Designing an antibody against a Microvirga cold-shock protein

This site on a cold-shock protein from Microvirga mixes exposed aromatic and aliphatic side chains with acidic and basic ones. A binder faces the problem of covering greasy surface without stranding the neighboring charges away from water or a partner.

Target sequence: MMTDKVKSYDEAEGFGFIQPDDAGQDVFVNAIAVERAGLSDLVAGQMASFDTFIDRRSGMIAIHDVEAA

Starting antibody Fv: VH: EVQLVESGAEVKKPGASVKVSCKASGYTFTDYIMHWVRQAPGQRLEWMGWIMPKSGKAKYSQKFQDRVTITRDTSASTAYMELSSLRSEDTAIYYCARSLLPIGSDDYYDYFGYLKYWGQGTLVTVSS VL: QSALTQPASVSGSPGQSITISCTGTSSDVGSYDIDSWFQQHPGKAPKLMLYDVSKRPSGVSSRFSGSKSGNTASLTISGLQAEDEADYYCSSSSMILTHVFGGGTKLTVL

Here is the predicted structure of the unmutated complex.
Amino acid sequence: MMTDKVKSYDEAEGFGFIQPDDAGQDVFVNAIAVERAGLSDLVAGQMASFDTFIDRRSGMIAIHDVEAA
Amino acid sequence: EVQLVESGAEVKKPGASVKVSCKASGYTFTDYIMHWVRQAPGQRLEWMGWIMPKSGKAKYSQKFQDRVTITRDTSASTAYMELSSLRSEDTAIYYCARSLLPIGSDDYYDYFGYLKYWGQGTLVTVSS
Amino acid sequence: QSALTQPASVSGSPGQSITISCTGTSSDVGSYDIDSWFQQHPGKAPKLMLYDVSKRPSGVSSRFSGSKSGNTASLTISGLQAEDEADYYCSSSSMILTHVFGGGTKLTVL
Repeated sequence: MMTDKVKSYDEAEGFGFIQPDDAGQDVFVNAIAVERAGLSDLVAGQMASFDTFIDRRSGMIAIHDVEAA
Repeated sequence: EVQLVESGAEVKKPGASVKVSCKASGYTFTDYIMHWVRQAPGQRLEWMGWIMPKSGKAKYSQKFQDRVTITRDTSASTAYMELSSLRSEDTAIYYCARSLLPIGSDDYYDYFGYLKYWGQGTLVTVSS
Repeated sequence: QSALTQPASVSGSPGQSITISCTGTSSDVGSYDIDSWFQQHPGKAPKLMLYDVSKRPSGVSSRFSGSKSGNTASLTISGLQAEDEADYYCSSSSMILTHVFGGGTKLTVL
């Protein structure tokens, strides 16, 4: 689990990004990850803890599990 | 066995609304994303949106977002699609469809896409 | 907008193989990445024939196979049979949780 700041989350569109502590790429999060966490949304600037994987179609770094920090 | 049973055919006037129901059985309703898809006569399938039944959170295709509302009643294991301000072009068969796998796998596509189970379809006819 | 392009029709004779193509776009988040194929007989709901490009659900004949190269997915039906005559739709889902279908291909078995 990593802990980093939510960069953005659009509740109506159901996706957003988390900014990593290091100089890596932003990490993608969607409404399914938020739903699995039992959360209604994420808020920009909020700290979150998460695990990542590489999405096999887009190649983007995406979130498997997330929780509010 | 998984079954999705939709409400009966509807005849509506332009400007009215329609609400189609989809009663699910044979599985845990709140574990799977439910989609709504329509098909006008002789036309392609059109995705309208989805709902996560546990939270009630829904997303709509851009084409329909101004007129469609997708809801559910978890105690009745039933999803609903309501389309307002009906036009003759809304004459179509309306399907509910469930994803292949429950929410929880590592791959979003496993439990979001792959529409395995379909209702029998609800014909909505819009005529004056 | 239309996202997935299929030929309007294809035809084949019993016992032959035929291929139906589906072409989408890629290059950004929310791009169409073709992953599923549906068969639809008249008056019936669509039936999922292939998912994740090439996987078959339980009960689908191994005569149905799928592949993908770049932005184009292919459904191949070998040993064509009269009951294969139907409409076939490709579909795409995305990591931003959108979904879209192709325009459909009518398969005629002659």

Binder residues are marked VH or VL, and numbering runs sequentially along each chain instead of following an antibody scheme. All structures here are computer models, and every effect on binding is predicted from them, not measured. Each design is made from, and compared with, the best so far, called the parent sequence.

Q: What does VH M52I, in CDR-H2, do?

A: It leaves the prediction about level, and the parent sequence stays. Methionine lies against target A31, I32 and E35 on a helix. The shorter, branched isoleucine reaches only E35, and VH S55 loses a backbone hydrogen bond to that residue, yet these losses carry no clear cost.

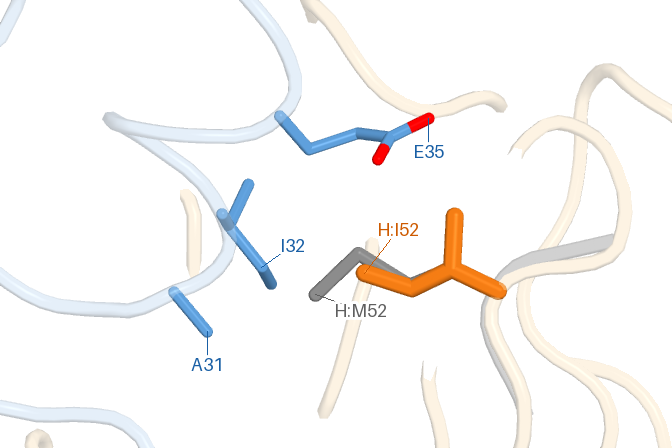
VH M52I beside target A31, I32 and E35, with the old side chain gray, the new one orange and target residues blue. Each close-up shows one of several predicted models, with close polar atoms joined by dashes; the discussion ignores those that don't recur across predictions.

Q: How does VL S31K, in CDR-L1, fare?

A: It comes out far behind in the prediction. The serine has no consistent target contact, but with lysine the complex cannot be placed reliably. Added length or positive charge may be responsible, though the contacts do not say.

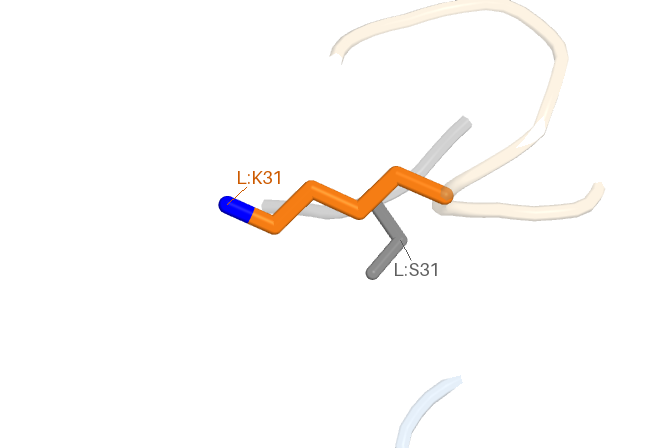
VL S31K, with no target residue close enough to draw.

Q: What follows from VH L101N, in CDR-H3?

A: The computed result is essentially unchanged, and the swap is not kept. Neither the greasy leucine nor the polar asparagine steadily engages the target.

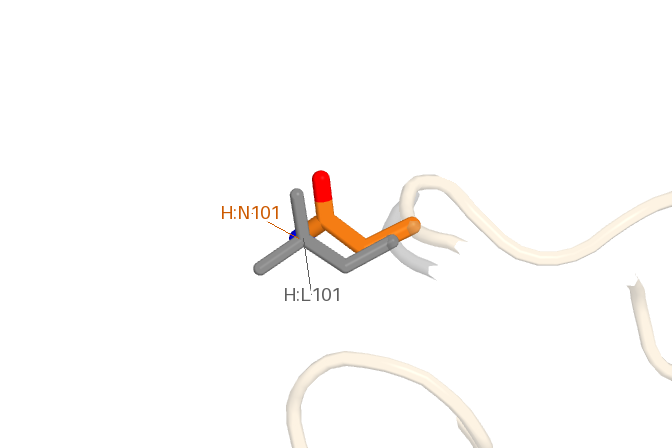
VH L101N, with no target residue in drawing range.

Q: What about VH G104N, in the same loop?

A: This swap is computed to be favorable and enters the parent sequence. Glycine only grazes target R36, whereas asparagine makes a backbone hydrogen bond to it, and neighboring VH I103 gains one too. Replacing flexible glycine may steady the loop against the target helix.

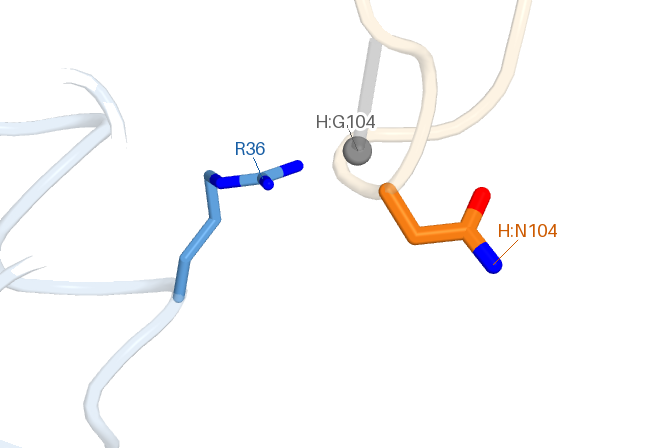
VH G104N beside target R36.

Q: How does VL L97Y, in CDR-L3, compare?

A: It is computed to be strongly unfavorable. Leucine nestles against target N30, A31 and I32, while the tyrosine design finds no dependable binding arrangement. The ring, its hydroxyl or both may fit poorly.

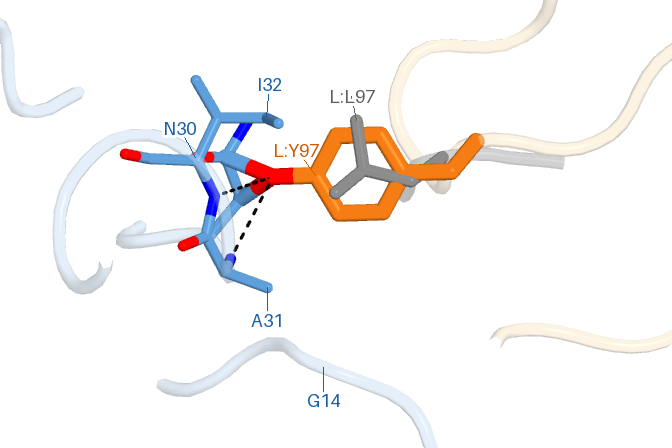
VL L97Y with target G14, N30, A31 and I32.

Q: And VL L97F?

A: Phenylalanine also comes out far behind in the prediction, so leucine stays. The ring meets target N30 and I32 but not A31, and VH N104 loses its backbone bond to target R36. Since this ring has no hydroxyl, aromatic bulk is the likelier problem in both designs.

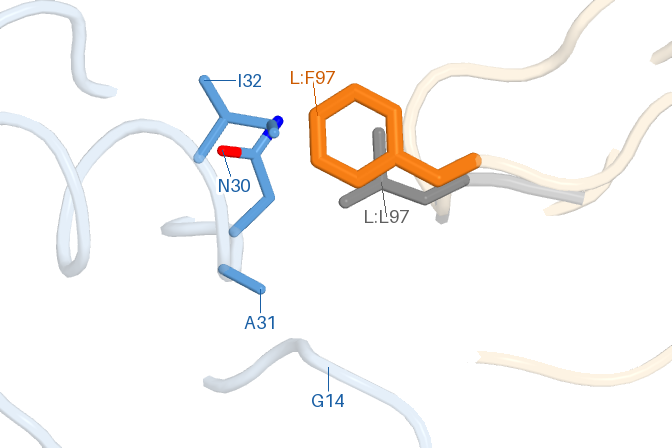
VL L97F with target G14, N30, A31 and I32.

Q: What happens with VH Y109E, in CDR-H3?

A: The design comes out ahead in the prediction and becomes the parent sequence. Tyrosine hydrogen-bonds to target D55 and rests against D55 and R57. Glutamate instead forms a salt bridge with target R56, plausibly suiting this arginine-bearing loop.

The binder also shifts. VH K57 gains a hydrogen bond to the backbone of target L39, VH S105 a backbone bond to target H64, and VH Y111 contact with target F53. Backbone bonds from VH N104 to target R36 and VH D106 to target H64 disappear, as does contact between VL I96 and target F28. The gain may therefore reflect the whole rearrangement.

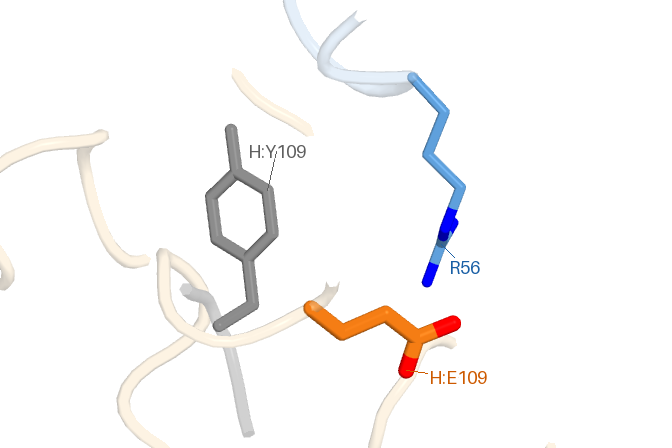
VH Y109E beside target R56, with the old binder laid onto the new pose.

Q: What is the effect of VL I96S, in CDR-L3?

A: The swap is computed to be highly unfavorable. Isoleucine covers target F15, and with serine the binder's placement becomes uncertain. A small polar side chain is probably a poor partner for that aromatic ring.

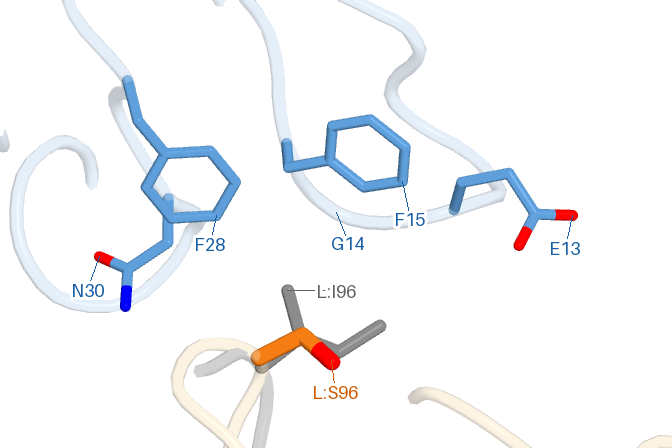
VL I96S laid onto the earlier design's pose, near target E13, G14, F15, F28 and N30.

Q: How does VH D107Y, in CDR-H3, turn out?

A: It roughly ties with the parent sequence in the prediction and is not adopted. Either side chain merely brushes target H64. VH K57 loses its contacts with target L39 and S40 without an evident penalty.

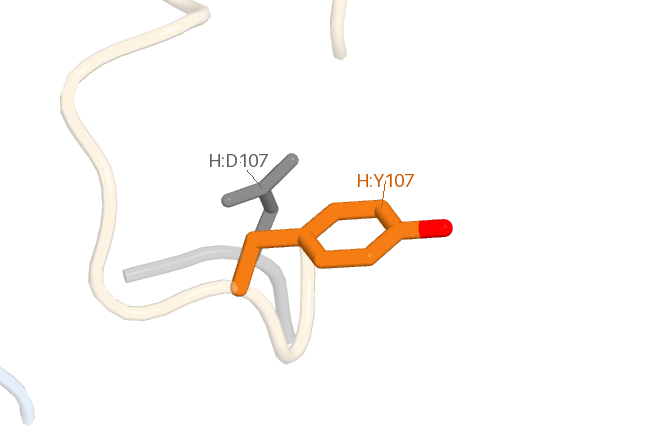
VH D107Y, with no target residue near enough to show.

Q: What does VL D35Q, in CDR-L1, do?

A: It is computed to be about neutral, and aspartate stays. The aspartate forms a salt bridge with target R57, while glutamine has no lasting contact. The bridge may be worth little because pairing charges also costs them contact with water.

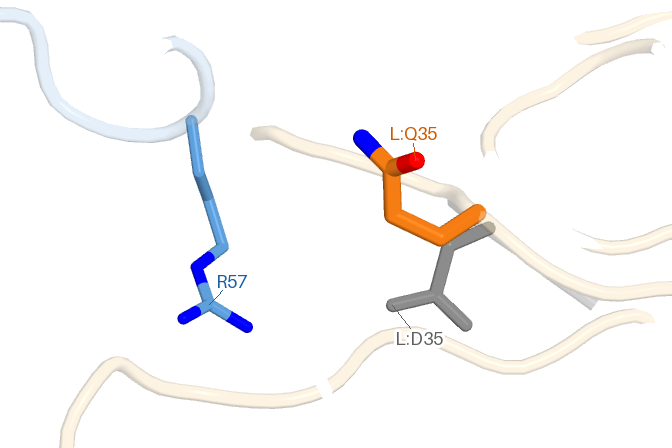
VL D35Q beside target R57.

Q: What comes of VH K59A/VL M95V, in CDR-H2 and CDR-L3?

A: The pair comes out far behind in the prediction, with no trustworthy model of the complex. In the parent sequence, lysine pairs with the charge of target E13 and hydrogen-bonds to its backbone. Methionine touches target F28, D55 and M60 and makes a backbone bond to N30. Both replacements shorten a well-connected side chain, but their effects cannot be separated.

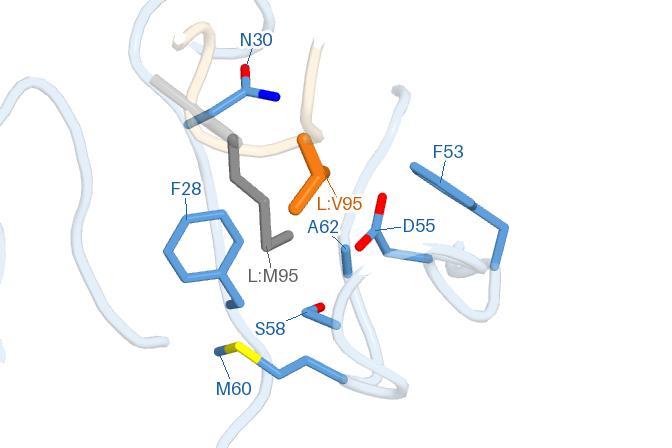
VL M95V among target residues including F28, N30, D55 and M60.

Q: How about VH K59W/I103L, in CDR-H2 and CDR-H3?

A: Together they are computed to be very unfavorable. Tryptophan gives up the interactions with target E13 and leans on A31. Leucine keeps the backbone bond to target R36 but loses isoleucine's close fit against E35 and R36. Among other changes, VH Y111 leaves target F53. Both designs that replace VH K59 fare badly, which suggests its charge matters, but each carries a second swap.

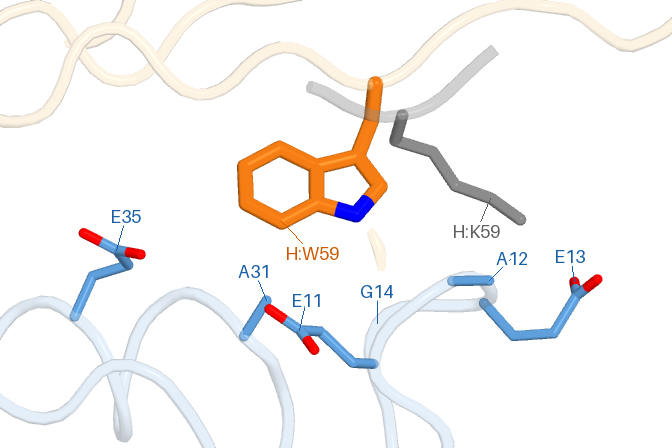
VH K59W near target residues including E11, E13 and A31.

Q: Where does VH S55L/F112E, in those same loops, land?

A: It comes out behind in the prediction. Leucine trades serine's hydrogen bonds to target E35 for simple contact with E35 and S40. Glutamate retains phenylalanine's contact with target R57 and adds a salt bridge. VH K57 exchanges its bond to target L39 for a bridge to E11. The new charge pairs apparently do not cover the losses, and either swap could be responsible.

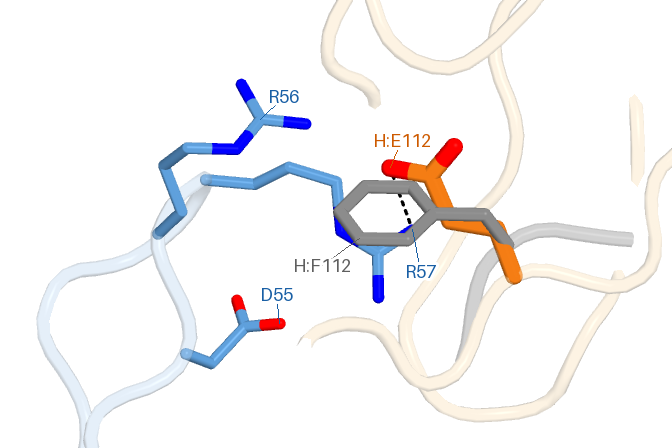
VH F112E beside target D55, R56 and R57.

Q: What results from VH Y111F/VL D35Y, in CDR-H3 and CDR-L1?

A: This design is computed to be favorable, and both swaps join the parent sequence. VH Y111 touches target N30 and F53 and hydrogen-bonds to the backbone of I63. Without the hydroxyl, the ring contacts target N30, I32, A33, F53 and H64, and the residue makes a backbone bond to R57.

VL Y35 gives up the bridge to target R57, and VH E109 loses its bridge to R56. Target R57 also loses VL D33 but gains contact with VL I34 and a backbone bond with VL S94, while VH S105 gains one to target R36. Better seating of the ring is a plausible cause, though this design alone cannot assign credit.

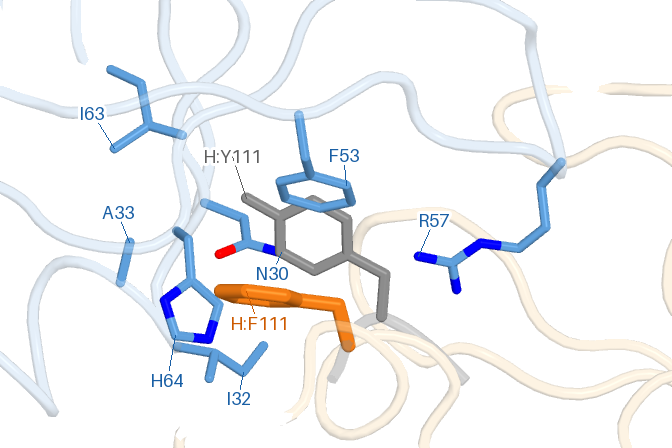
VH Y111F among target N30, I32, A33, F53, R57, I63 and H64.

Q: How does VH Y108F/VL S93G, in CDR-H3 and CDR-L3, fare?

A: In the prediction it comes out far behind. Either ring lies against target F53 and H64, but glycine loses serine's hydrogen bond to target R57. The backbone bonds from VH F111 and VL S94 to that arginine vanish too. This points toward the serine swap without isolating it.

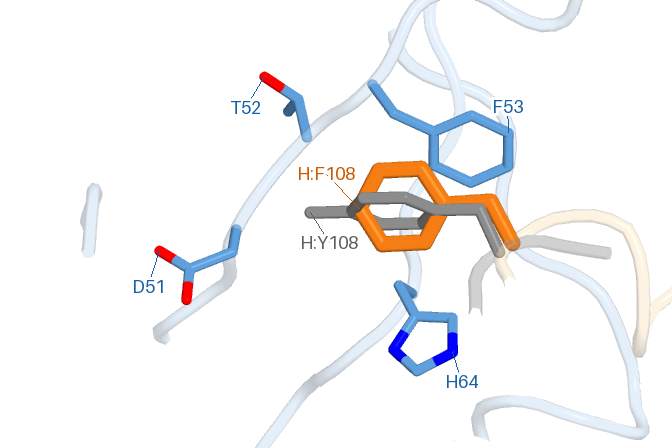
VH Y108F with target D51, T52, F53 and H64.

Q: What happens with VL S31R, in CDR-L1?

A: Arginine is computed to be strongly unfavorable. In this parent sequence, serine sits against target R57 and hydrogen-bonds to its backbone. The replacement holds no steady contact, and VH K57 leaves target E35, L39 and S40 for E11. Together with the lysine result, this suggests that a long, positive side chain is unwelcome near the target's basic loop.

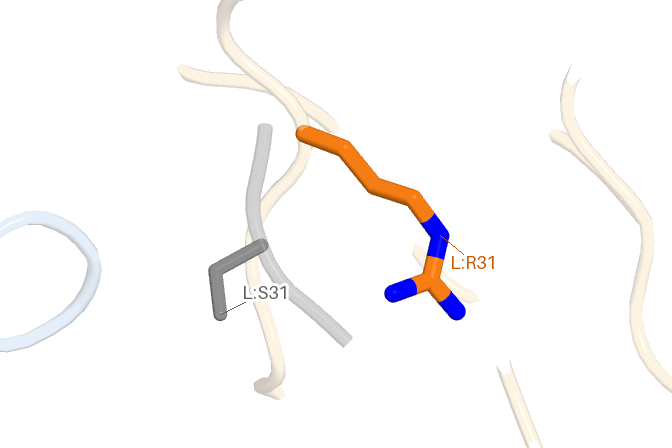
VL S31R, with the old binder laid onto the new pose and no target residue close enough to draw.

Q: What does VH F111Y do, restoring the hydroxyl while VL Y35 remains?

A: It comes out behind in the prediction, so phenylalanine stays. Tyrosine keeps target N30 and H64 but loses I32, A33, F53 and the backbone bond to R57, although VH E109 regains its bridge to target R56. This single swap isolates the preference for phenylalanine, probably because the hydroxyl prevents the ring from settling into a largely nonpolar patch.

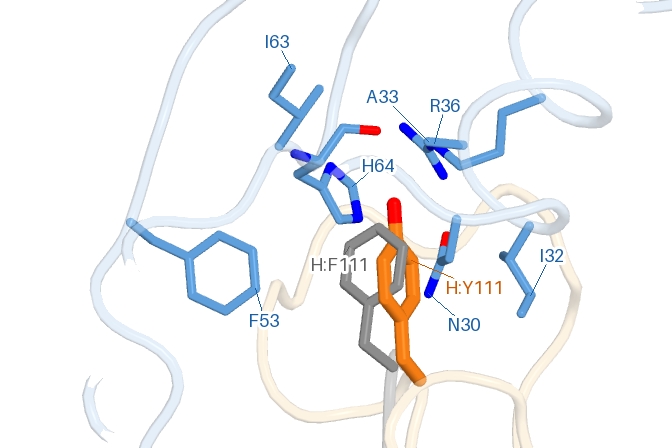
VH F111Y among target residues including N30, I32, A33, F53 and H64.

Q: How does VH I103Y/F111L, within CDR-H3, compare?

A: The combination is computed to be unfavorable. Tyrosine touches target I32 and E35, hydrogen-bonds to E35 and preserves the backbone bond to R36. Leucine only skims target I32 and R36, giving up phenylalanine's broad contact, and VH K57 loses target E35, L39 and S40. The missing ring may be the main cost, but neither swap is tested alone.

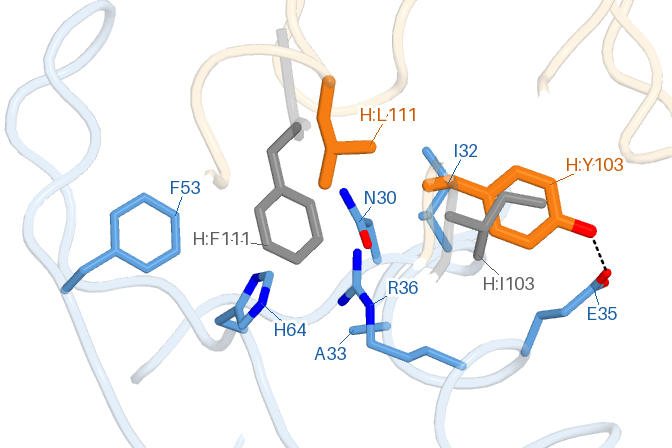
VH I103Y/F111L with target N30, I32, A33, E35, R36, F53 and H64.

The best design overall carries VH G104N/Y109E/Y111F and VL D35Y. It comes out far ahead of the start in the prediction, and its interface is modelled with confidence.

Final sequence: VH: EVQLVESGAEVKKPGASVKVSCKASGYTFTDYIMHWVRQAPGQRLEWMGWIMPKSGKAKYSQKFQDRVTITRDTSASTAYMELSSLRSEDTAIYYCARSLLPINSDDYEDFFGYLKYWGQGTLVTVSS VL: QSALTQPASVSGSPGQSITISCTGTSSDVGSYDIYSWFQQHPGKAPKLMLYDVSKRPSGVSSRFSGSKSGNTASLTISGLQAEDEADYYCSSSSMILTHVFGGGTKLTVL

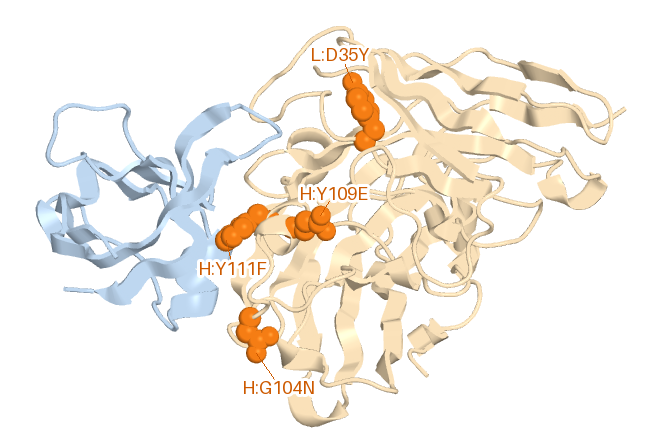
The whole final complex, with the target pale blue, the binder pale orange and side chains that differ from the start as orange spheres.

Against this target, the predictions favor a closely fitted nonpolar center. Phenylalanine at VH 111 spans target I32, A33, F53 and H64, with VH Y108 also covering the latter two. VL M95, I96 and L97 supply flexible or branched hydrophobic side chains for target F28 and M60, F15, and I32, respectively.

Around that center, the favored model pairs VH K59 with target E13, VH S55 and K57 with target E35, VH D110 and the CDR-H3 backbone with target R36, and VL D52 with target R56. Small serines at VL 31, 93 and 94 hydrogen-bond to target R57. Several of these preferences rest only on paired swaps or modelled contacts. VH N104 and E109 are each favored when introduced, although their direct contacts do not persist.

The predictions argue against aromatic rings at VL 97, serine at VL 96, long basic side chains at VL 31 and a ring hydroxyl at VH 111. They also suggest judging a salt bridge by the fit around it, since the one at VL 35 can be lost at little computed cost.